Antibody swaps at the surface of a Methanocella glutaredoxin-like protein

An arginine in a surface loop is the most distinctive residue of this site on the glutaredoxin-like protein from Methanocella. The starting antibody Fv meets it with both chains: the heavy chain supplies salt bridges, and the light chain supplies hydrogen bonds and nonpolar contact. Nothing here has been tested at the bench, and structures and binding effects alike come from a model.

Target sequence: MPDVKIYTQPSCGYCNQLKEYLQKHNISFEDKDITKDRTAMDELIHKYKVRATPLLVYGDKTIVGFNPDEINKVLGSEAGQQAEAGAK

Starting design: VH: EVQLVQSGAEVKKPGESLKISCKGSGYTFTNDDIGWVRQMPGKGLEWMGDISPYSGETTYSEKFKVQVTISADKSISTAYLQWSSLKASDTAMYYCAREPWLSESGYLFLIIYWGQGTLVTVSS VL: DIVMTQTPLSLSVTPGQPASISCRSSQSLVISDGINALHWYLQKPGQSPQLLIYKASNRYSGVPDRFSGSGSGTDFTLKISRVEAEDVGVYYCSQGLHSPVTFGQGTKVEIK

Here is the predicted structure of the unmutated complex.
């Protein structure tokens, strides 16, 4: 049950970079492909009010585009805490 | 081919209600959102909001959120813009616009197709 | 809301001369490397707006090659290499990144 959701499309360069970044840092995520999931598309536009991909959602926080610094601020301390806890 | 045909011009008095329409053809109506854009006389373009005919979900510009209602009837491929009580300041041209979700040009949700406009005149 | 600011608001151009319109956004419009959610429209007198340029630099189908768009981030430019009589109207930039969709104030282009 990943707490991170991302809204993506297949030919989106920043979407691929975001996926690779999250995978590299062992962050679980749900990938919502807006070209295959009309409900995901409507959520992007009407719930989150964003007209571009990728969108990362974590709780009430959102990040548009690929921004590693912002991702680290939103997720890094919690992901780091989870990784340290798991290592023990 | 792709056409957005709007209802005819309206002359109304303050306090009256009004519902104008935008009928889409030449594409699968539920595939794209329909947006509404206001242009006051001699002024620029103002996006008012849009609707997904697929889900019925709407987004409003904060300026228009309580002033109008956007709706759609997908069974007749029609979107609507509605006022419960018109003001003189509602006098404007109103365009509907197709907001494609998938296309070579529209993956990033730009406005490509516009209706012909509906002139609404509100005067005492 | 993302504020879009156009300059100039009015241009009077001798036929055959170039024209340049600037558009600035209050926030970055970058989506991915080389892709910006900035679009240009032309509204000719008495007509609905029509798409000219999408994603900052891509001409829409049927748009003459004398129109070109450039820029990235927050600063964008529309250029008309040789203004013709049919180019008269009001030009709008628009951002397509966030709701609400917002437009610049418009630039009225006239032939002198």

Numbering is sequential along each chain, which makes this arginine Arg51. Antibody residues are marked heavy-chain or light-chain, and all other numbered residues belong to the target. Each mutant is built on the running best, initially the starting design, and compared with it. A swap is carried forward only if it comes out ahead.

1. Tryptophan in place of heavy-chain Leu108, in CDR-H3, leaves computed binding about level. The leucine only grazes the target's Gln9, Arg51 and Ala52, whereas the larger indole rests against Arg51 and Ala52. The closer contact brings no evident benefit, and the leucine stays.

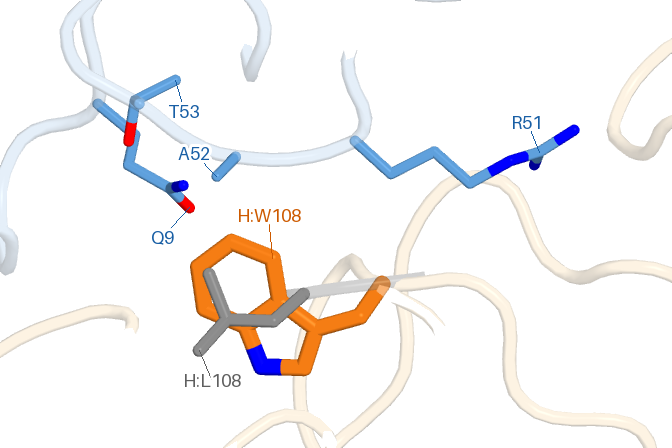
Tryptophan (orange) in place of heavy-chain Leu108 (gray), with target Gln9, Arg51, Ala52 and Thr53 in blue. Throughout, dashed lines are the polar contacts of just the one model drawn; the text follows the consensus of the predictions, so the two can differ.

2. With tryptophan in place of heavy-chain Glu99, also in CDR-H3, the prediction hardly moves. The glutamate's salt bridge to Arg51 gives way to packing against the same residue. Aromatic rings can be good partners for arginine, so the new contact may roughly repay the lost charge pair in this setting.

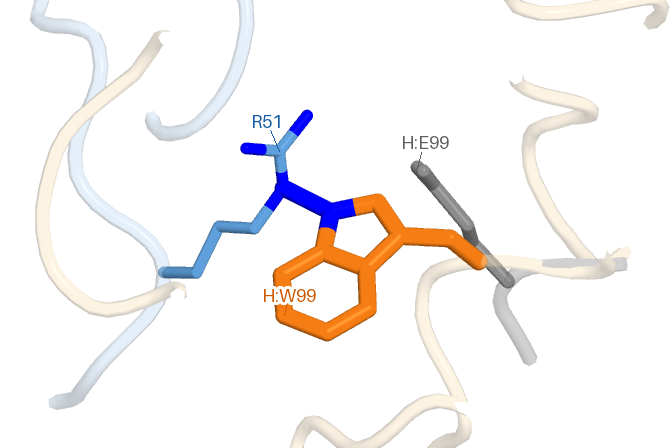
Tryptophan in place of heavy-chain Glu99, shown with target Arg51.

3. Aspartate in place of light-chain Ser32, in CDR-L1, comes out far ahead in the prediction. The serine simply lies against Tyr14, while the aspartate touches both Gly13 and Tyr14 and hydrogen-bonds to their backbone. These residues begin a target helix, where free amide groups and a partial positive charge typically welcome a carboxylate, which probably explains the gain. This mutant becomes the running best.

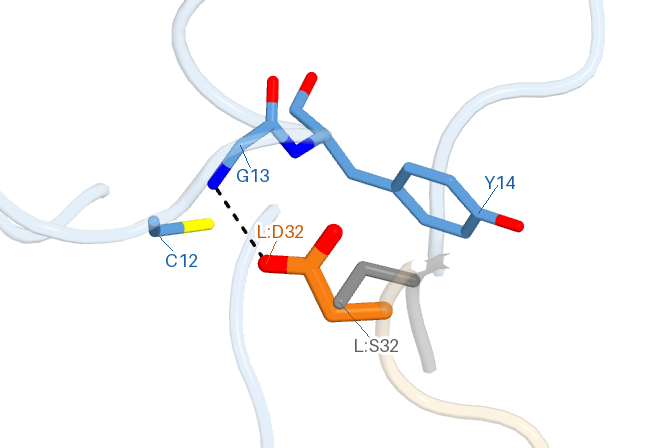
Aspartate in place of light-chain Ser32, shown with target Cys12, Gly13 and Tyr14.

4. The mutant with arginine in place of heavy-chain Ser55, in CDR-H2, is about as likely to bind as the running best, by the model. The serine hydrogen-bonds to Asp42. Arginine could in principle pair with that acid, but it only brushes Asp42 and Thr39. The serine's bond therefore appears dispensable.

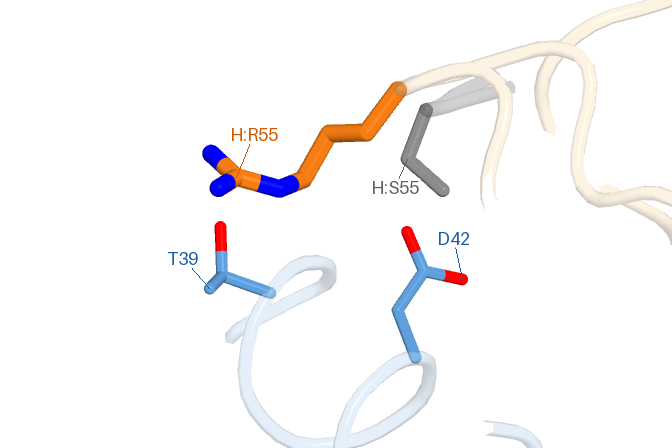
Arginine in place of heavy-chain Ser55, with target Thr39 and Asp42.

5. Aspartate in place of heavy-chain Tyr54, in CDR-H2, makes little difference to computed binding. A ring lying against Arg38 is exchanged for a salt bridge to it. Elsewhere, heavy-chain Trp101 gains contact with Asp42 and heavy-chain Gly106 gains a backbone hydrogen bond to Gln9, while heavy-chain Ser52 loses its bond to Arg38. These changes may cancel, and the tyrosine is retained.

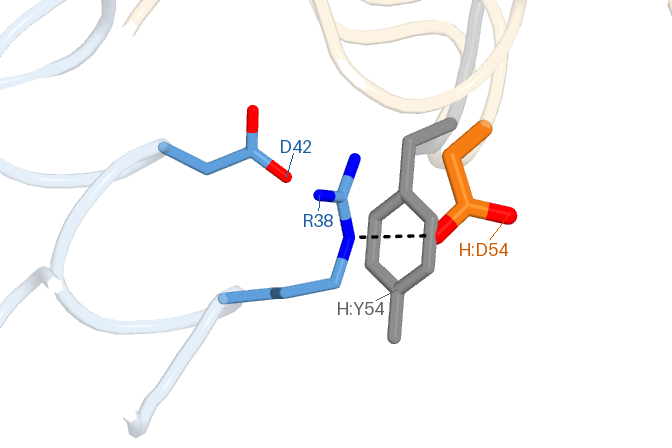
Aspartate in place of heavy-chain Tyr54, with target Arg38 and Asp42.

6. Isoleucine in place of heavy-chain Ser52, in CDR-H2, sends computed binding sharply down. The serine hydrogen-bonds to both Arg38 and Asp42. The model cannot place the mutant on the target with confidence, so its contacts are unknown. Plausibly, a bulky branched side chain with no hydroxyl fits poorly beside these charged residues.

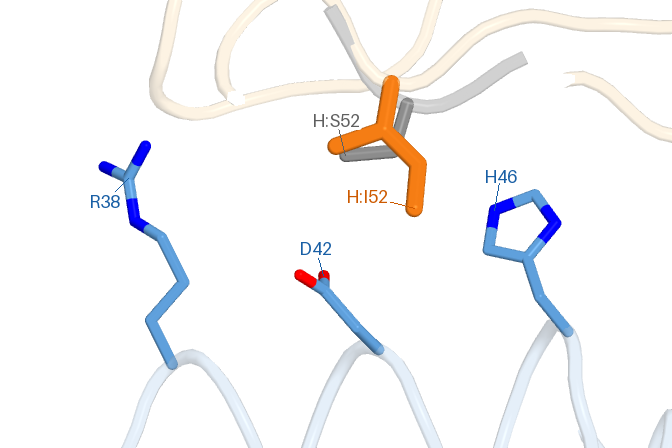
Isoleucine in place of heavy-chain Ser52, with target Arg38, Asp42 and His46.

7. Serine in place of heavy-chain Thr58, in CDR-H2, finishes roughly even in the prediction. Either residue makes only glancing contact with His46, although heavy-chain Ser55 now also leans on Asp42. The threonine's methyl group seems to matter little at this margin of the interface.

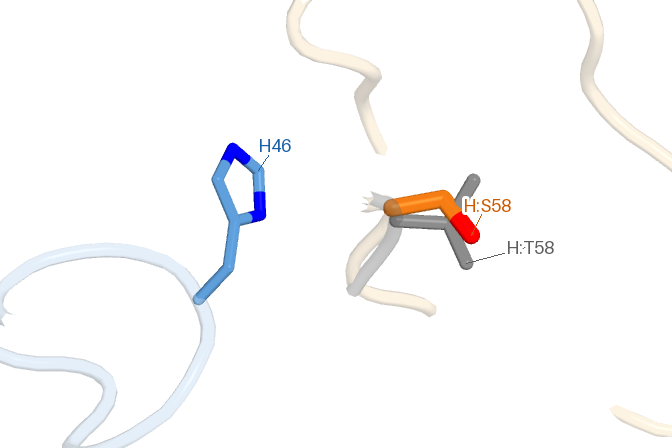
Serine in place of heavy-chain Thr58, shown with target His46.

8. With valine in place of heavy-chain Thr59, in CDR-H2, the antibody is less likely to bind, by the model. Threonine hydrogen-bonds to His46 and rests against Lys49. Valine has nearly the same shape and touches both, but cannot make the hydroxyl's bond. Heavy-chain Ser52 also loses its bond to Arg38, while heavy-chain Trp101 gains contact with Asp42. The added packing apparently fails to repay the lost polar interactions.

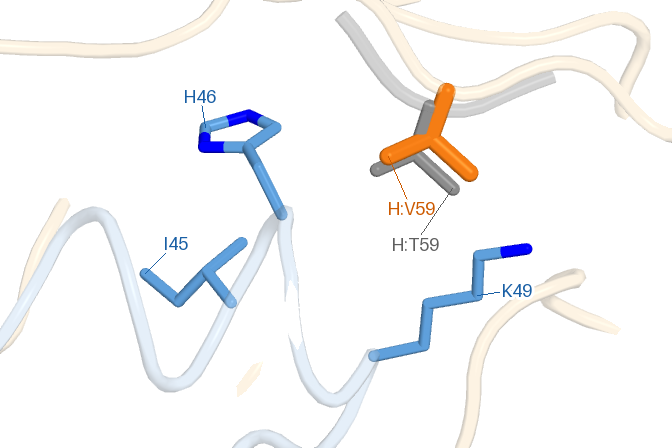
Valine in place of heavy-chain Thr59, with target Ile45, His46 and Lys49.

9. Leucine in place of heavy-chain Phe109, in CDR-H3, raises computed binding. In the running best, the phenylalanine lies against Arg51. Leucine keeps that contact, adds one with Ile45, and forms a backbone-to-backbone hydrogen bond with Arg51. The smaller, more flexible side chain may let the loop settle closer to the target. This swap joins light-chain Asp32 in the running best.

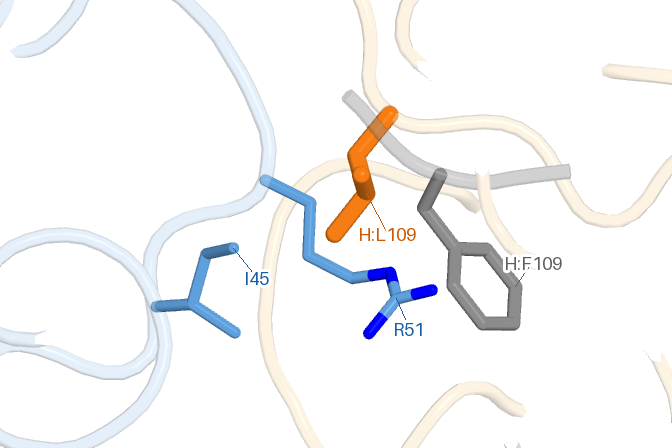
Leucine in place of heavy-chain Phe109, with target Ile45 and Arg51.

10. Tryptophan in place of heavy-chain Glu99, tried on this new background, comes out behind in the prediction. The salt bridge to Arg51 is lost as in mutant 2, but now the indole scarcely reaches the arginine. With heavy-chain Leu109 present, the loop seemingly no longer offers the packing that could make up for the missing charge.

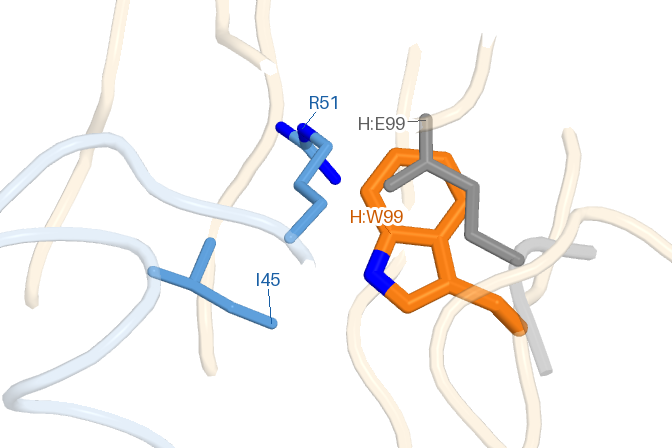
Tryptophan in place of heavy-chain Glu99, with target Ile45 and Arg51.

11. With tryptophan in place of heavy-chain Asn31, in CDR-H1, computed binding goes down. The asparagine only skims Arg38 and Met41, while the tryptophan lies against Arg38 and makes a backbone hydrogen bond to it. However, heavy-chain Trp101 loses contact with Ile34, and heavy-chain Tyr107 with Cys12. The local gain may come at the expense of how CDR-H3 is seated.

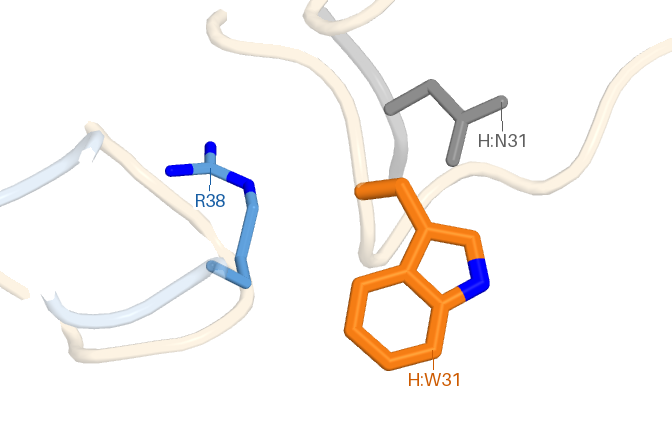
Tryptophan in place of heavy-chain Asn31, shown with target Arg38.

12. Aspartate in place of heavy-chain Tyr54, repeated on the present running best, falls far behind in the prediction. Ring contact with Arg38 again becomes a salt bridge. Heavy-chain Trp101 shifts from Ile34 to Asp42, heavy-chain Leu109 leaves Ile45, and light-chain Val101 leaves Arg51. In return, heavy-chain Leu102 meets Met41 and heavy-chain Leu108 meets Arg51. Only heavy-chain Leu109 distinguishes this mutant from mutant 5, which suggests that the fit adopted with leucine depends on the tyrosine.

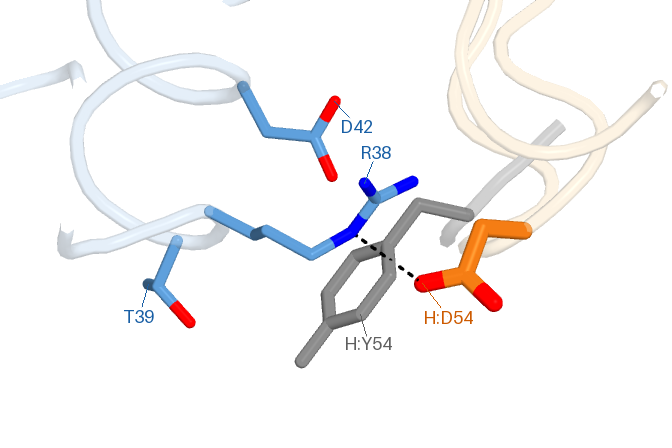
Aspartate in place of heavy-chain Tyr54, with target Arg38, Thr39 and Asp42.

13. Isoleucine in place of heavy-chain Leu108 leaves the antibody about equally likely to bind, by the model. Leucine here sits against Ala52, whereas its isomer only grazes Ala52 and Arg51. Together with mutant 1, this suggests a position tolerant of differently shaped hydrophobic side chains.

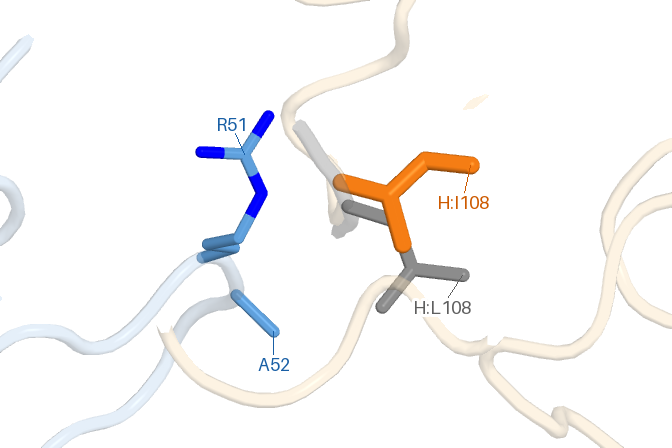
Isoleucine in place of heavy-chain Leu108, with target Arg51 and Ala52.

14. Isoleucine in place of heavy-chain Asp33, in CDR-H1, lowers computed binding. The aspartate lies close to the like-charged Asp42, but it also forms a salt bridge with Arg38, hydrogen-bonds to His46 and touches Ile45. Isoleucine keeps only the Ile45 contact, and heavy-chain Thr59 loses its backbone hydrogen bond to His46. The polar network is probably worth more than relief from the repulsion.

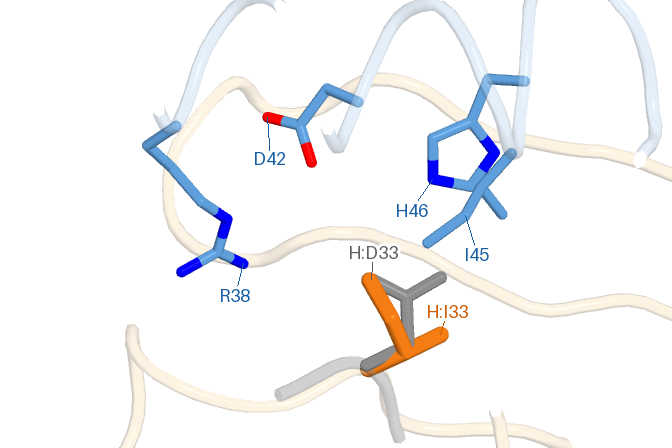
Isoleucine in place of heavy-chain Asp33, with target Arg38, Asp42, Ile45 and His46.

15. With proline in place of heavy-chain Gly106, in CDR-H3, computed binding holds about steady. The backbone hydrogen bond to Gln9 survives, and proline adds contact with Cys12 and a backbone bond with Thr53. Further hydrogen bonds link heavy-chain Asn31 to Arg38, heavy-chain Ser105 to Ser11, and heavy-chain Leu108 to Arg51. Against this, heavy-chain Trp101 parts from Ile34, heavy-chain Tyr107 parts from Cys12, and light-chain Ser99 loses its bond to Arg51. The stiffer loop seems to trade one set of contacts for another of similar value.

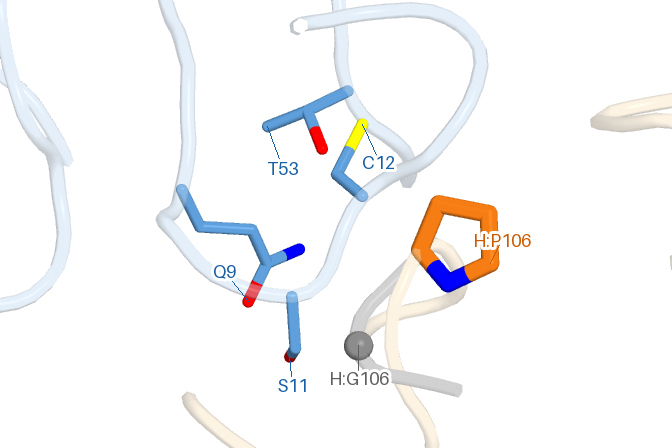
Proline in place of heavy-chain Gly106, with target Gln9, Ser11, Cys12 and Thr53.

16. Phenylalanine in place of heavy-chain Asn31 makes binding less likely, by the model. Like tryptophan, it replaces the asparagine's faint contacts with packing and a backbone hydrogen bond at Arg38. Once again heavy-chain Trp101 loses Ile34. That shared loss suggests that a large ring here disturbs a more useful contact made by CDR-H3.

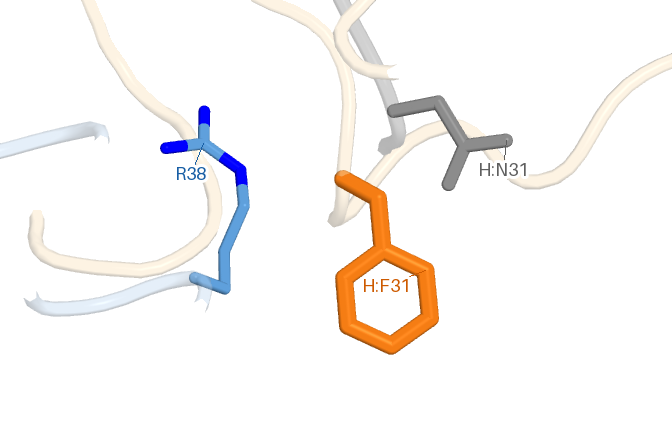
Phenylalanine in place of heavy-chain Asn31, shown with target Arg38.

17. Leucine in place of light-chain His98, in CDR-L3, comes out ahead in the prediction. The histidine lies loosely near Lys49, Val50, Arg51 and Val64, whereas leucine settles against Val50. An aliphatic side chain is probably a better match for this nonpolar residue than a polar imidazole is. The swap is carried forward.

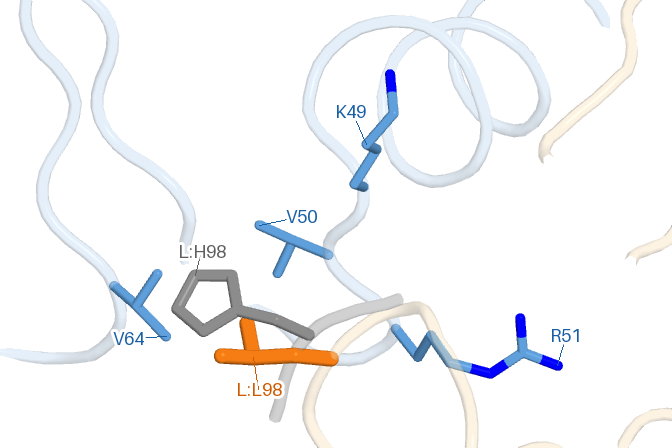
Leucine in place of light-chain His98, with target Lys49, Val50, Arg51 and Val64.

The best design overall is mutant 17, which combines light-chain Asp32, heavy-chain Leu109 and light-chain Leu98. It stands far ahead of the starting design in the prediction, and its interface is modelled with confidence.

Final design: VH: EVQLVQSGAEVKKPGESLKISCKGSGYTFTNDDIGWVRQMPGKGLEWMGDISPYSGETTYSEKFKVQVTISADKSISTAYLQWSSLKASDTAMYYCAREPWLSESGYLLLIIYWGQGTLVTVSS VL: DIVMTQTPLSLSVTPGQPASISCRSSQSLVIDDGINALHWYLQKPGQSPQLLIYKASNRYSGVPDRFSGSGSGTDFTLKISRVEAEDVGVYYCSQGLLSPVTFGQGTKVEIK

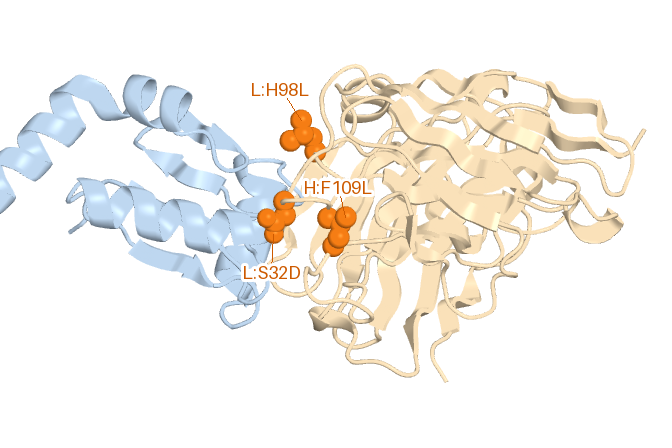
The whole final complex, with the target in pale blue, the antibody in pale orange and the side chains that differ from the start as orange spheres.

Against this target, the predictions favor a carboxylate at light-chain position 32, facing the backbone of Gly13 and Tyr14, and an aliphatic side chain at light-chain position 98, against Val50. They also prefer leucine to phenylalanine at heavy-chain position 109. That benefit may lie in loop shape, since in the final complex it is heavy-chain Leu110 that meets Ile45.

The rest of the favored interface is largely polar. Arg51 pairs with heavy-chain Asp50 and heavy-chain Glu99 and is further held by CDR-L3. The helix bearing Arg38, Asp42 and His46 is best served, among the residues tried, by an acid at heavy-chain position 33, small hydroxyl side chains at heavy-chain positions 52 and 59, and a tyrosine ring at heavy-chain position 54. Heavy-chain Trp101 covers Ile34 and Met41 alongside them.

The predictions argue against exchanging those acids and hydroxyls for hydrophobic groups where that was tried on the improved designs, and against large aromatics at heavy-chain position 31. They also discourage trading the ring at heavy-chain position 54 for an acid once heavy-chain Leu109 is present. A new local contact does not by itself raise computed binding, and a swap tolerated on one background can be costly on the next.